Client: The target is a MoaD/ThiS family protein from Sedimentibacter: MITIKLNLTLIYIVGKKVIELDVKCPVSLHELISKVGLTQSEIGMIIKNGRWAPMDCIVEENDVIQLFPHLEGG

The starting nanobody, numbered sequentially along its chain, is: EVQLVESGGGLVQPGGSLRLSCAASGRLSSNYYMGWFRQAPGKGRELVASISIGSGFTYYPDSVEGRFTISRDNAKRMVYLQMNSLRAEDTAVYYCAAIRYGYDGSYTEYWGQGTQVTVSS

Folding the sequences together gives this model.
Amino acid sequence: MITIKLNLTLIYIVGKKVIELDVKCPVSLHELISKVGLTQSEIGMIIKNGRWAPMDCIVEENDVIQLFPHLEGG
Amino acid sequence: EVQLVESGGGLVQPGGSLRLSCAASGRLSSNYYMGWFRQAPGKGRELVASISIGSGFTYYPDSVEGRFTISRDNAKRMVYLQMNSLRAEDTAVYYCAAIRYGYDGSYTEYWGQGTQVTVSS
Repeated sequence: MITIKLNLTLIYIVGKKVIELDVKCPVSLHELISKVGLTQSEIGMIIKNGRWAPMDCIVEENDVIQLFPHLEGG
Repeated sequence: EVQLVESGGGLVQPGGSLRLSCAASGRLSSNYYMGWFRQAPGKGRELVASISIGSGFTYYPDSVEGRFTISRDNAKRMVYLQMNSLRAEDTAVYYCAAIRYGYDGSYTEYWGQGTQVTVSS
């Protein structure tokens, strides 16, 4: 079971605040964001199990992924 | 190339306060997040506060929400962590970190050397 928590504008795009996925692990984060209806360009920060993680990270069983949008200023 | 230097750690009694500082050298564009992590003995590093350099948006995990405040001074290239109501379980090495995600999927990450915070009576 993988838990994906959506934050800020990503909640609007996905329509849910939390998604639990029962998928075979290991799995790429790219595959997971695609499954929930997001693209890499919409994501500006990733927290995997309490740590920042790159977009190309591998996700394991019971991982908790928090996704945040880009929040650039000027 | 960004380099990060933490300061402000030390020994403090339970209930006390400390303010950590992180000085960034080099260019920090508005698309960086900066944050503070801590690592207690025998544990992995965990995020305790994050701030978007561009927008000022802050994020705190439940374990520290309400006691810690992250802030930034973009003109001075500084990020701060105000820690109040400190407890023994806050004892750890605290690291300043910066990340940038490119729209093309690129990922850049920088870390400081860490500063020790010890909460003990």

Consultant: Nothing here is measured in a lab; every structure and outcome is a computed prediction.

Client: What does F57→R do to affinity for the target?

Consultant: It reduces predicted affinity. In the binder's CDR2, F57 lies against the target's L8, F68 and L71, and with arginine the complex cannot be modelled reliably. A charged side chain probably suits that greasy patch poorly.

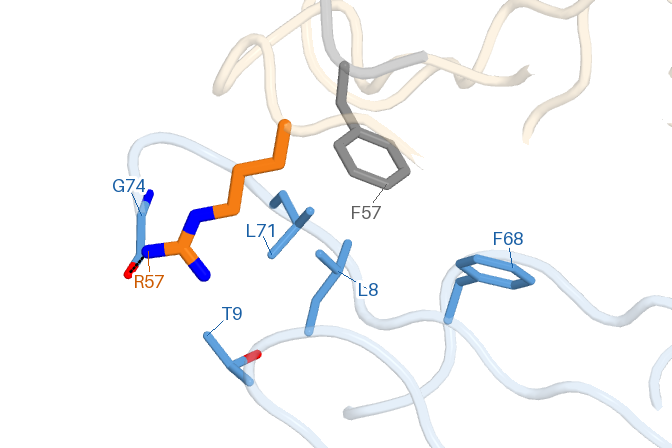
F57→R near target L8, F68 and L71, with the old side chain gray, the new one orange and target residues blue. Here and below, any dashes link polar atoms that lie close in one sampled model; the text follows the consensus of the predictions, so the two can differ.

Client: Does Y107→A weaken or strengthen the binder's grip?

Consultant: It weakens the predicted grip. This CDR3 tyrosine rests on the target's A53 and P54, while the mutant has no dependable placement. Aromatic rings stack well on proline, and alanine is likely too short to cover it.

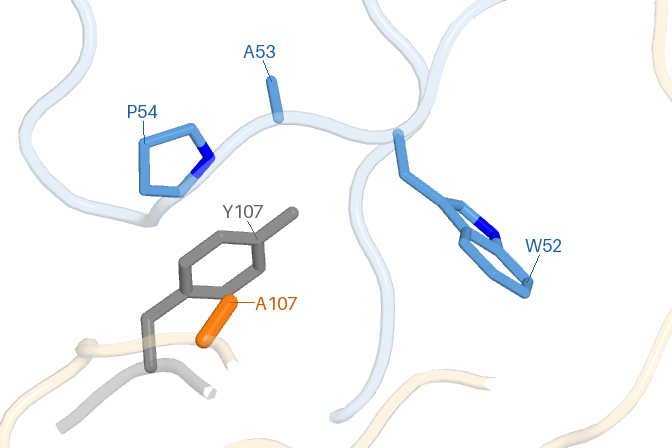
Y107→A beside target W52, A53 and P54.

Client: Would replacing the parent sequence with S52→H + Y101→F improve our hit?

Consultant: Yes, a predicted improvement, and this mutant becomes the parent sequence. In CDR2, histidine keeps serine's packing against target L71 but gives up its hydrogen bond to that residue's backbone. In CDR3, F101 still covers target G44, M45 and I46. Lacking a hydroxyl, it loses the hydrogen bonds to the backbone of target I46 and A53, and it trades contact with A53 and P54 for the target's W52.

Binder Y33 also gains that tryptophan while losing its bond to the backbone of target P69, and binder S55 eases off L71. Better nonpolar packing may outweigh the lost bonds, but this mutant cannot separate the two swaps.

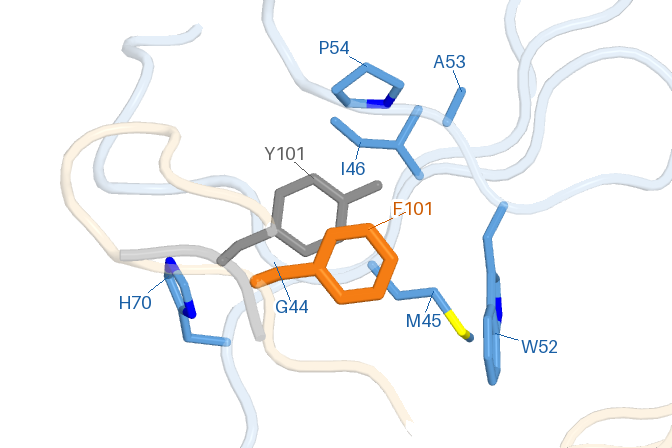
Y101→F among target G44, M45, I46, W52 and A53.

Client: What consequence does Y59→N have for binding?

Consultant: Predicted binding becomes much weaker. Y59, in CDR2, lays its ring on target I47 and F68 and hydrogen-bonds to Q66. No credible complex emerges with asparagine, which can form hydrogen bonds but presumably lacks the reach and nonpolar surface to do both jobs.

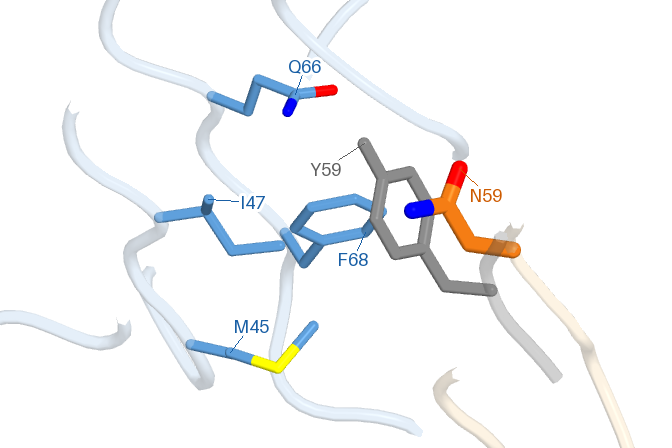
Y59→N near target I47, Q66 and F68.

Client: True or false: Y103→V would outperform the parent sequence.

Consultant: False, they are predicted to roughly tie, so tyrosine stays. This CDR3 residue touches target H70 and hydrogen-bonds to E72. Valine retains only the H70 contact, which suggests that the bond to E72 adds little.

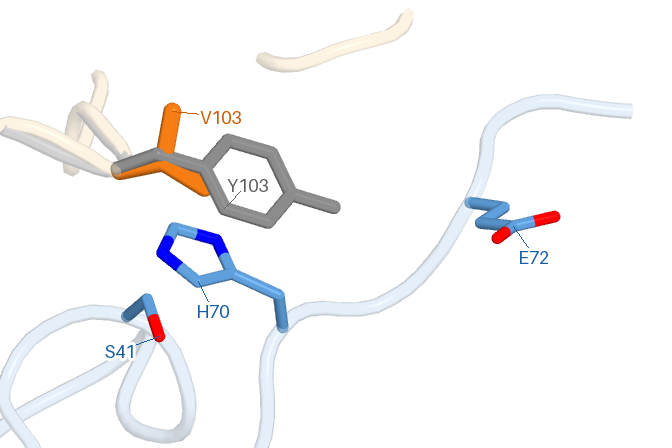
Y103→V beside target H70 and E72.

Client: How does S50→E affect affinity?

Consultant: It sharply reduces predicted affinity. The binder's S50, in CDR2, sits against the target's W52, and with glutamate the docking becomes uncertain. The likely trouble is a longer, charged group forced in beside a tryptophan, where it has little access to water.

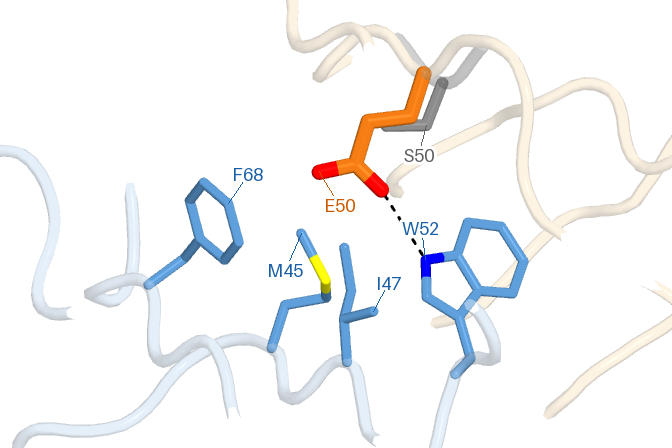
S50→E near target M45, I47, W52 and F68.

Client: Is the grip stronger or weaker with H52→Y + Y103→N?

Consultant: Far weaker, as modelled, with no trustworthy arrangement of the two proteins. In the parent sequence, binder H52 meets target L71, and Y103 meets H70 and E72. Tyrosine may be too bulky at 52, or asparagine too polar to replace the packing at 103. Either swap could be responsible, or both.

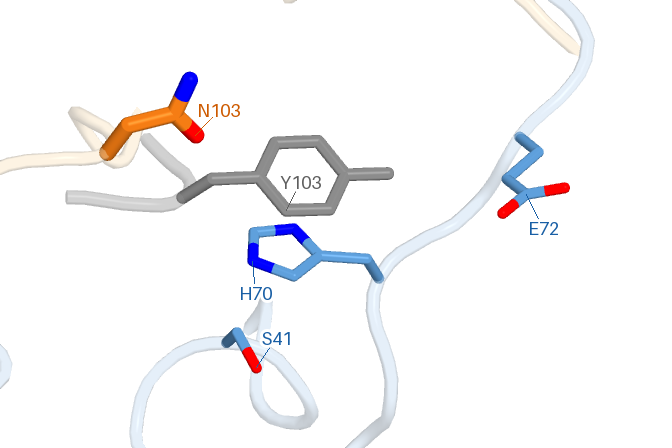
Y103→N near target S41, H70 and E72.

Client: Would moving to T108→K improve our hit?

Consultant: Yes, it is a predicted improvement, and the lysine is carried forward. Neither threonine nor lysine at this CDR3 position touches the target consistently, so the contacts do not explain the gain. An effect on loop shape or overall charge is only a guess.

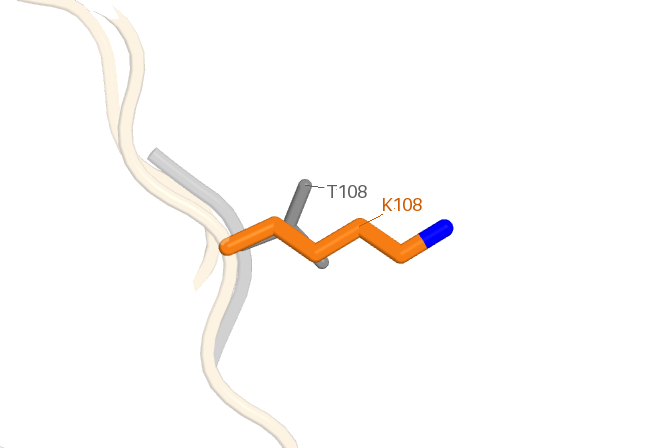
T108→K, with no target residue close enough to be drawn.

Client: What happens to binding with I99→L + G102→K?

Consultant: It is computed to become much weaker. Both positions are in CDR3, where I99 leans on target W52 and G102 just grazes H70. The mutant finds no reliable fit. Leucine branches differently and could crowd the tryptophan, while lysine adds bulk and charge where there was no side chain. Their effects cannot be told apart here.

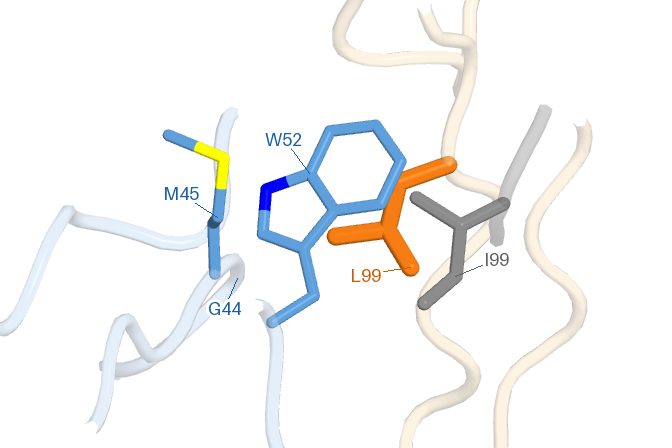
I99→L near target G44, M45 and W52.

Client: True or false: G102→S + G105→S would beat the parent sequence.

Consultant: False, it is expected to fall far short, and its position on the target is unresolved. These CDR3 glycines only brush the target, G102 at H70 and G105 at Q40 and M55. Glycine permits backbone bends that serine resists, so one or both may be needed to shape the loop.

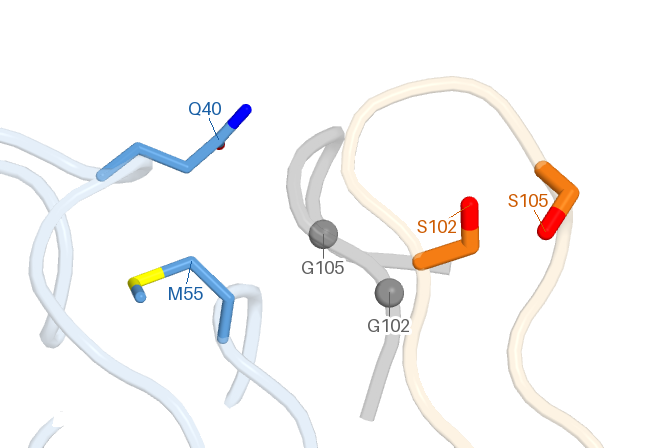
G102→S + G105→S laid onto the parent sequence's pose, near target Q40 and M55.

Client: What does F57→L + Y103→V do to affinity?

Consultant: Predicted affinity drops steeply. F57 normally spans target L8, F68 and L71, and Y103 touches H70, but this mutant yields no convincing complex. Because Y103→V alone is neutral in an earlier parent sequence, F57→L is the likelier cause. Together with the arginine result, that suggests the patch needs a broad aromatic ring as well as greasiness.

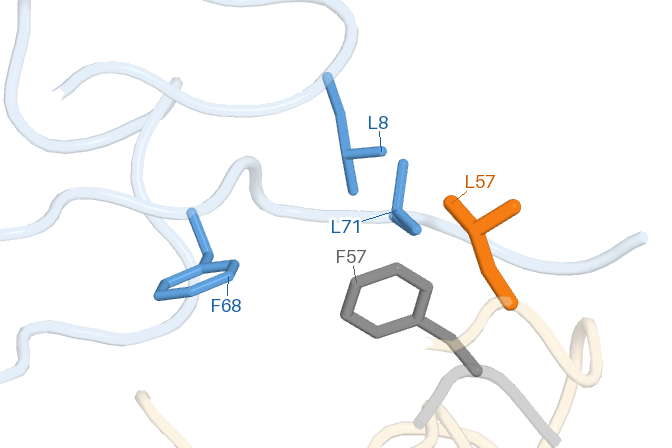
F57→L beside target L8, F68 and L71.

Client: Does S55→I + G102→S loosen or tighten the grip?

Consultant: It greatly loosens the predicted grip. In CDR2, S55 skims target L71 and E72, whereas isoleucine settles onto L71. Meanwhile binder F57 loses L71, and serine at 102 has no consistent contact. Binder L47 and Y33 both leave target W52, with Y33 picking up G44, F68 and a hydrogen bond to the P69 backbone.

Isoleucine may displace F57, so one new contact could cost several others. However, G102→S also appears in another much weaker mutant and remains a suspect.

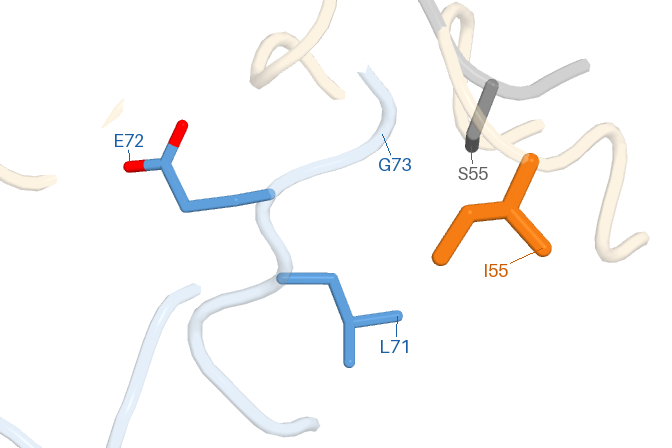
S55→I near target L71, E72 and G73.

Client: Would Y107→M be an improvement on the parent sequence?

Consultant: No, a predicted setback. Here Y107 covers target A53 and P54 and hydrogen-bonds to the backbone of target W52. Methionine touches all three but makes no such bond, and the binder's framework L47 loses its contact with the tryptophan. Since alanine also does worse, a flat, rigid ring seems to suit this surface best.

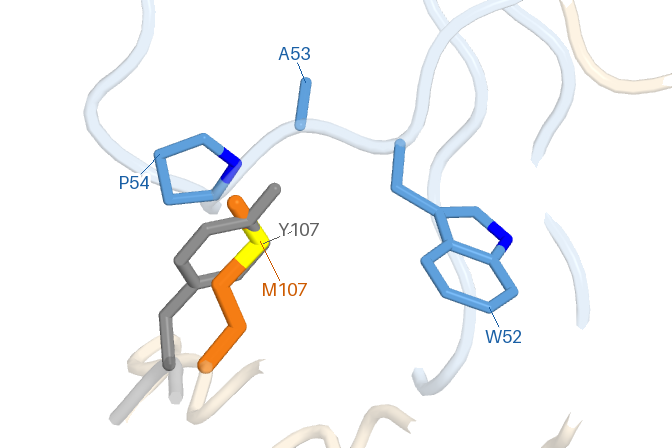
Y107→M beside target W52, A53 and P54.

Client: What consequence does Y59→N have now that the parent sequence carries K108?

Consultant: Modelled binding again becomes much weaker. Tyrosine contacts target I47, F68 and Q66, hydrogen-bonding to the last, and asparagine again leaves the docking in doubt. The distant lysine apparently cannot make up for the missing ring.

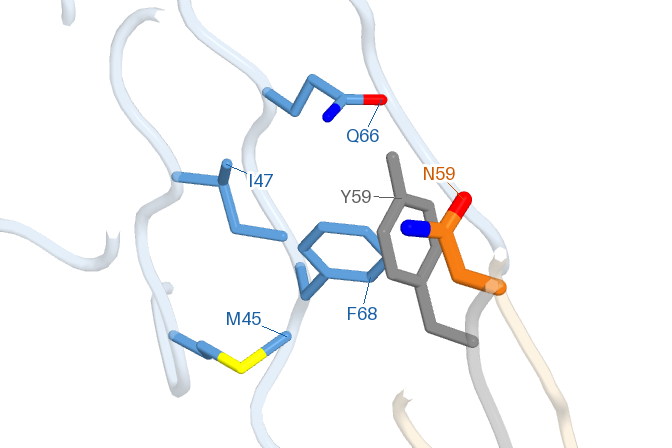
Y59→N with target M45, I47, Q66 and F68.

Client: True or false: I99→A would outperform the parent sequence.

Consultant: True, according to the prediction, and it becomes the new parent sequence. Alanine still touches target W52, while binder Y107 loses its hydrogen bond to that residue's backbone. No new contact accounts for the gain. A smaller side chain may simply give the tryptophan more room among its other binder neighbours.

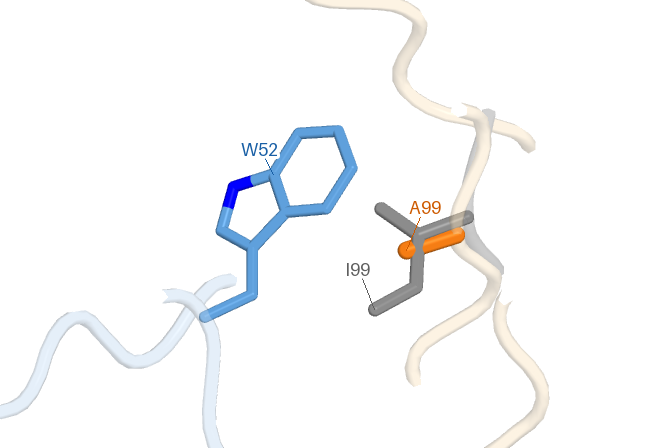
I99→A beside target W52.

Client: What does the reversion H52→S do to affinity?

Consultant: It lowers predicted affinity, so histidine stays. Serine regains its hydrogen bond to the backbone of target L71, binder S55 closes on L71, and Y103 reaches E72. Even so, these apparently count for less than the histidine ring lying against the leucine. This isolates a benefit of H52, at least in the present parent sequence.

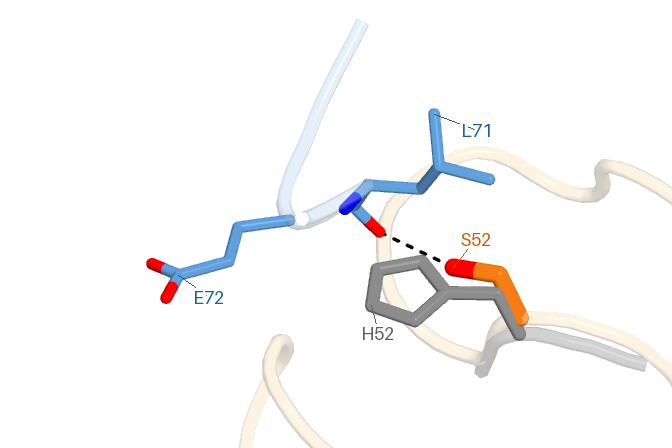
H52→S near target L71 and E72.

Client: Does G54→V weaken or strengthen the grip?

Consultant: Neither, the predicted grip is essentially unchanged, and glycine is kept. G54, in CDR2, lightly touches G73 and G74 at the end of the target chain. Valine makes firmer contact with G73, but a probably mobile glycine tail offers little surface to bury.

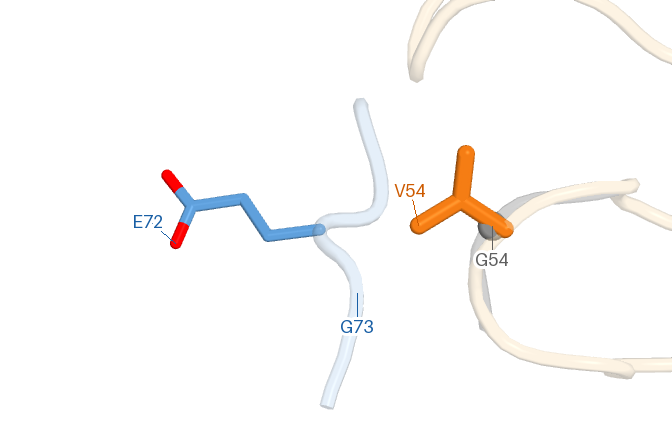
G54→V near target E72 and G73.

Client: Would switching to Y33→F improve our hit?

Consultant: No, it is predicted to be a lateral change, and is not adopted. Either ring at this CDR1 position sits on target M45 and W52, and phenylalanine also reaches L71. The hydroxyl makes no hydrogen bond to the target in this parent sequence, so the ring probably does the work.

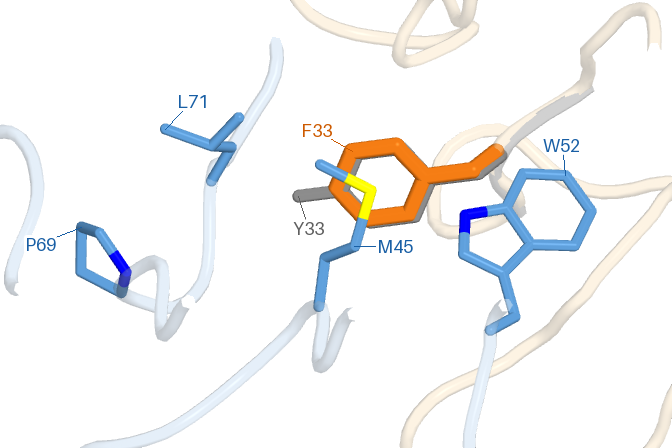
Y33→F among target M45, W52, P69 and L71.

Client: What consequence does G54→S + F101→Y have for binding?

Consultant: Predicted binding becomes much weaker. Serine at 54 merely grazes target E72 and G73. Tyrosine at 101 keeps G44, M45 and I46 and recovers its hydrogen bonds to the backbone of I46 and A53, but both it and binder L47 lose target W52. As position 54 tolerates valine, I suspect the hydroxyl at 101 draws the ring away from the tryptophan, though neither swap is tested alone.

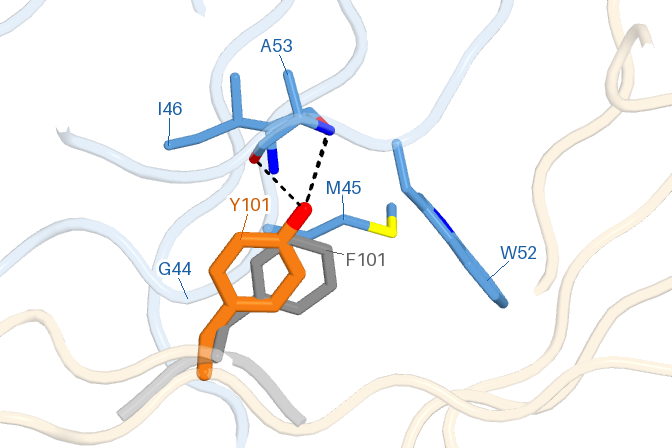
F101→Y among target G44, M45, I46, W52 and A53.

Client: Which design comes out best overall?

Consultant: The one carrying S52→H + I99→A + Y101→F + T108→K. It is predicted to bind far better than the start, with a confidently modelled interface: EVQLVESGGGLVQPGGSLRLSCAASGRLSSNYYMGWFRQAPGKGRELVASIHIGSGFTYYPDSVEGRFTISRDNAKRMVYLQMNSLRAEDTAVYYCAAARFGYDGSYKEYWGQGTQVTVSS

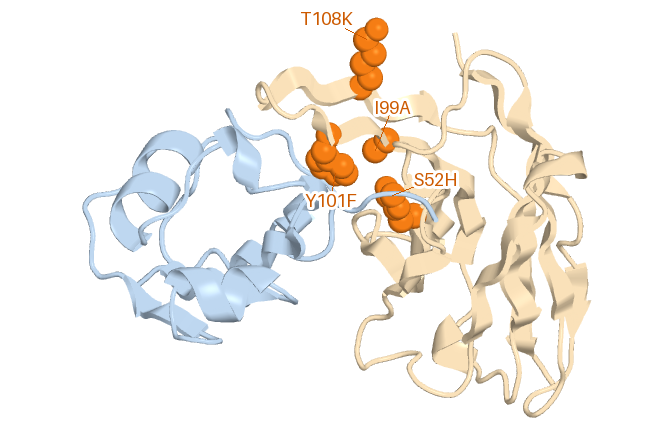
The final complex, with the target pale blue, the binder pale orange and side chains that differ from the start as orange spheres.

Client: What does this target want from a binder?

Consultant: The predictions favor a close nonpolar fit around the target's W52, supplied by binder Y33, F37, L47, A97, A99 and F101. Position 33 accepts either tyrosine or phenylalanine, 99 does better with alanine than isoleucine, and F101 also covers target G44 to I46.

Around that centre, they favor rings: F57 on target L8, F68 and L71, Y59 on I47 and F68 with a hydrogen bond to Q66, H52 on L71, and Y107 on A53 and P54. Binder L47 and D104 add backbone hydrogen bonds with target G50 and Q40. Lysine at 108 is preferred without a clear structural reason, and 54 and 103 each tolerate valine.

They argue against putting charge at 50 or 57, removing the rings at 57, 59 or 107, and, less certainly, replacing the CDR3 glycines at 102 and 105. Extra hydrogen bonds are not favored here when they come at the expense of packing on target W52 or L71.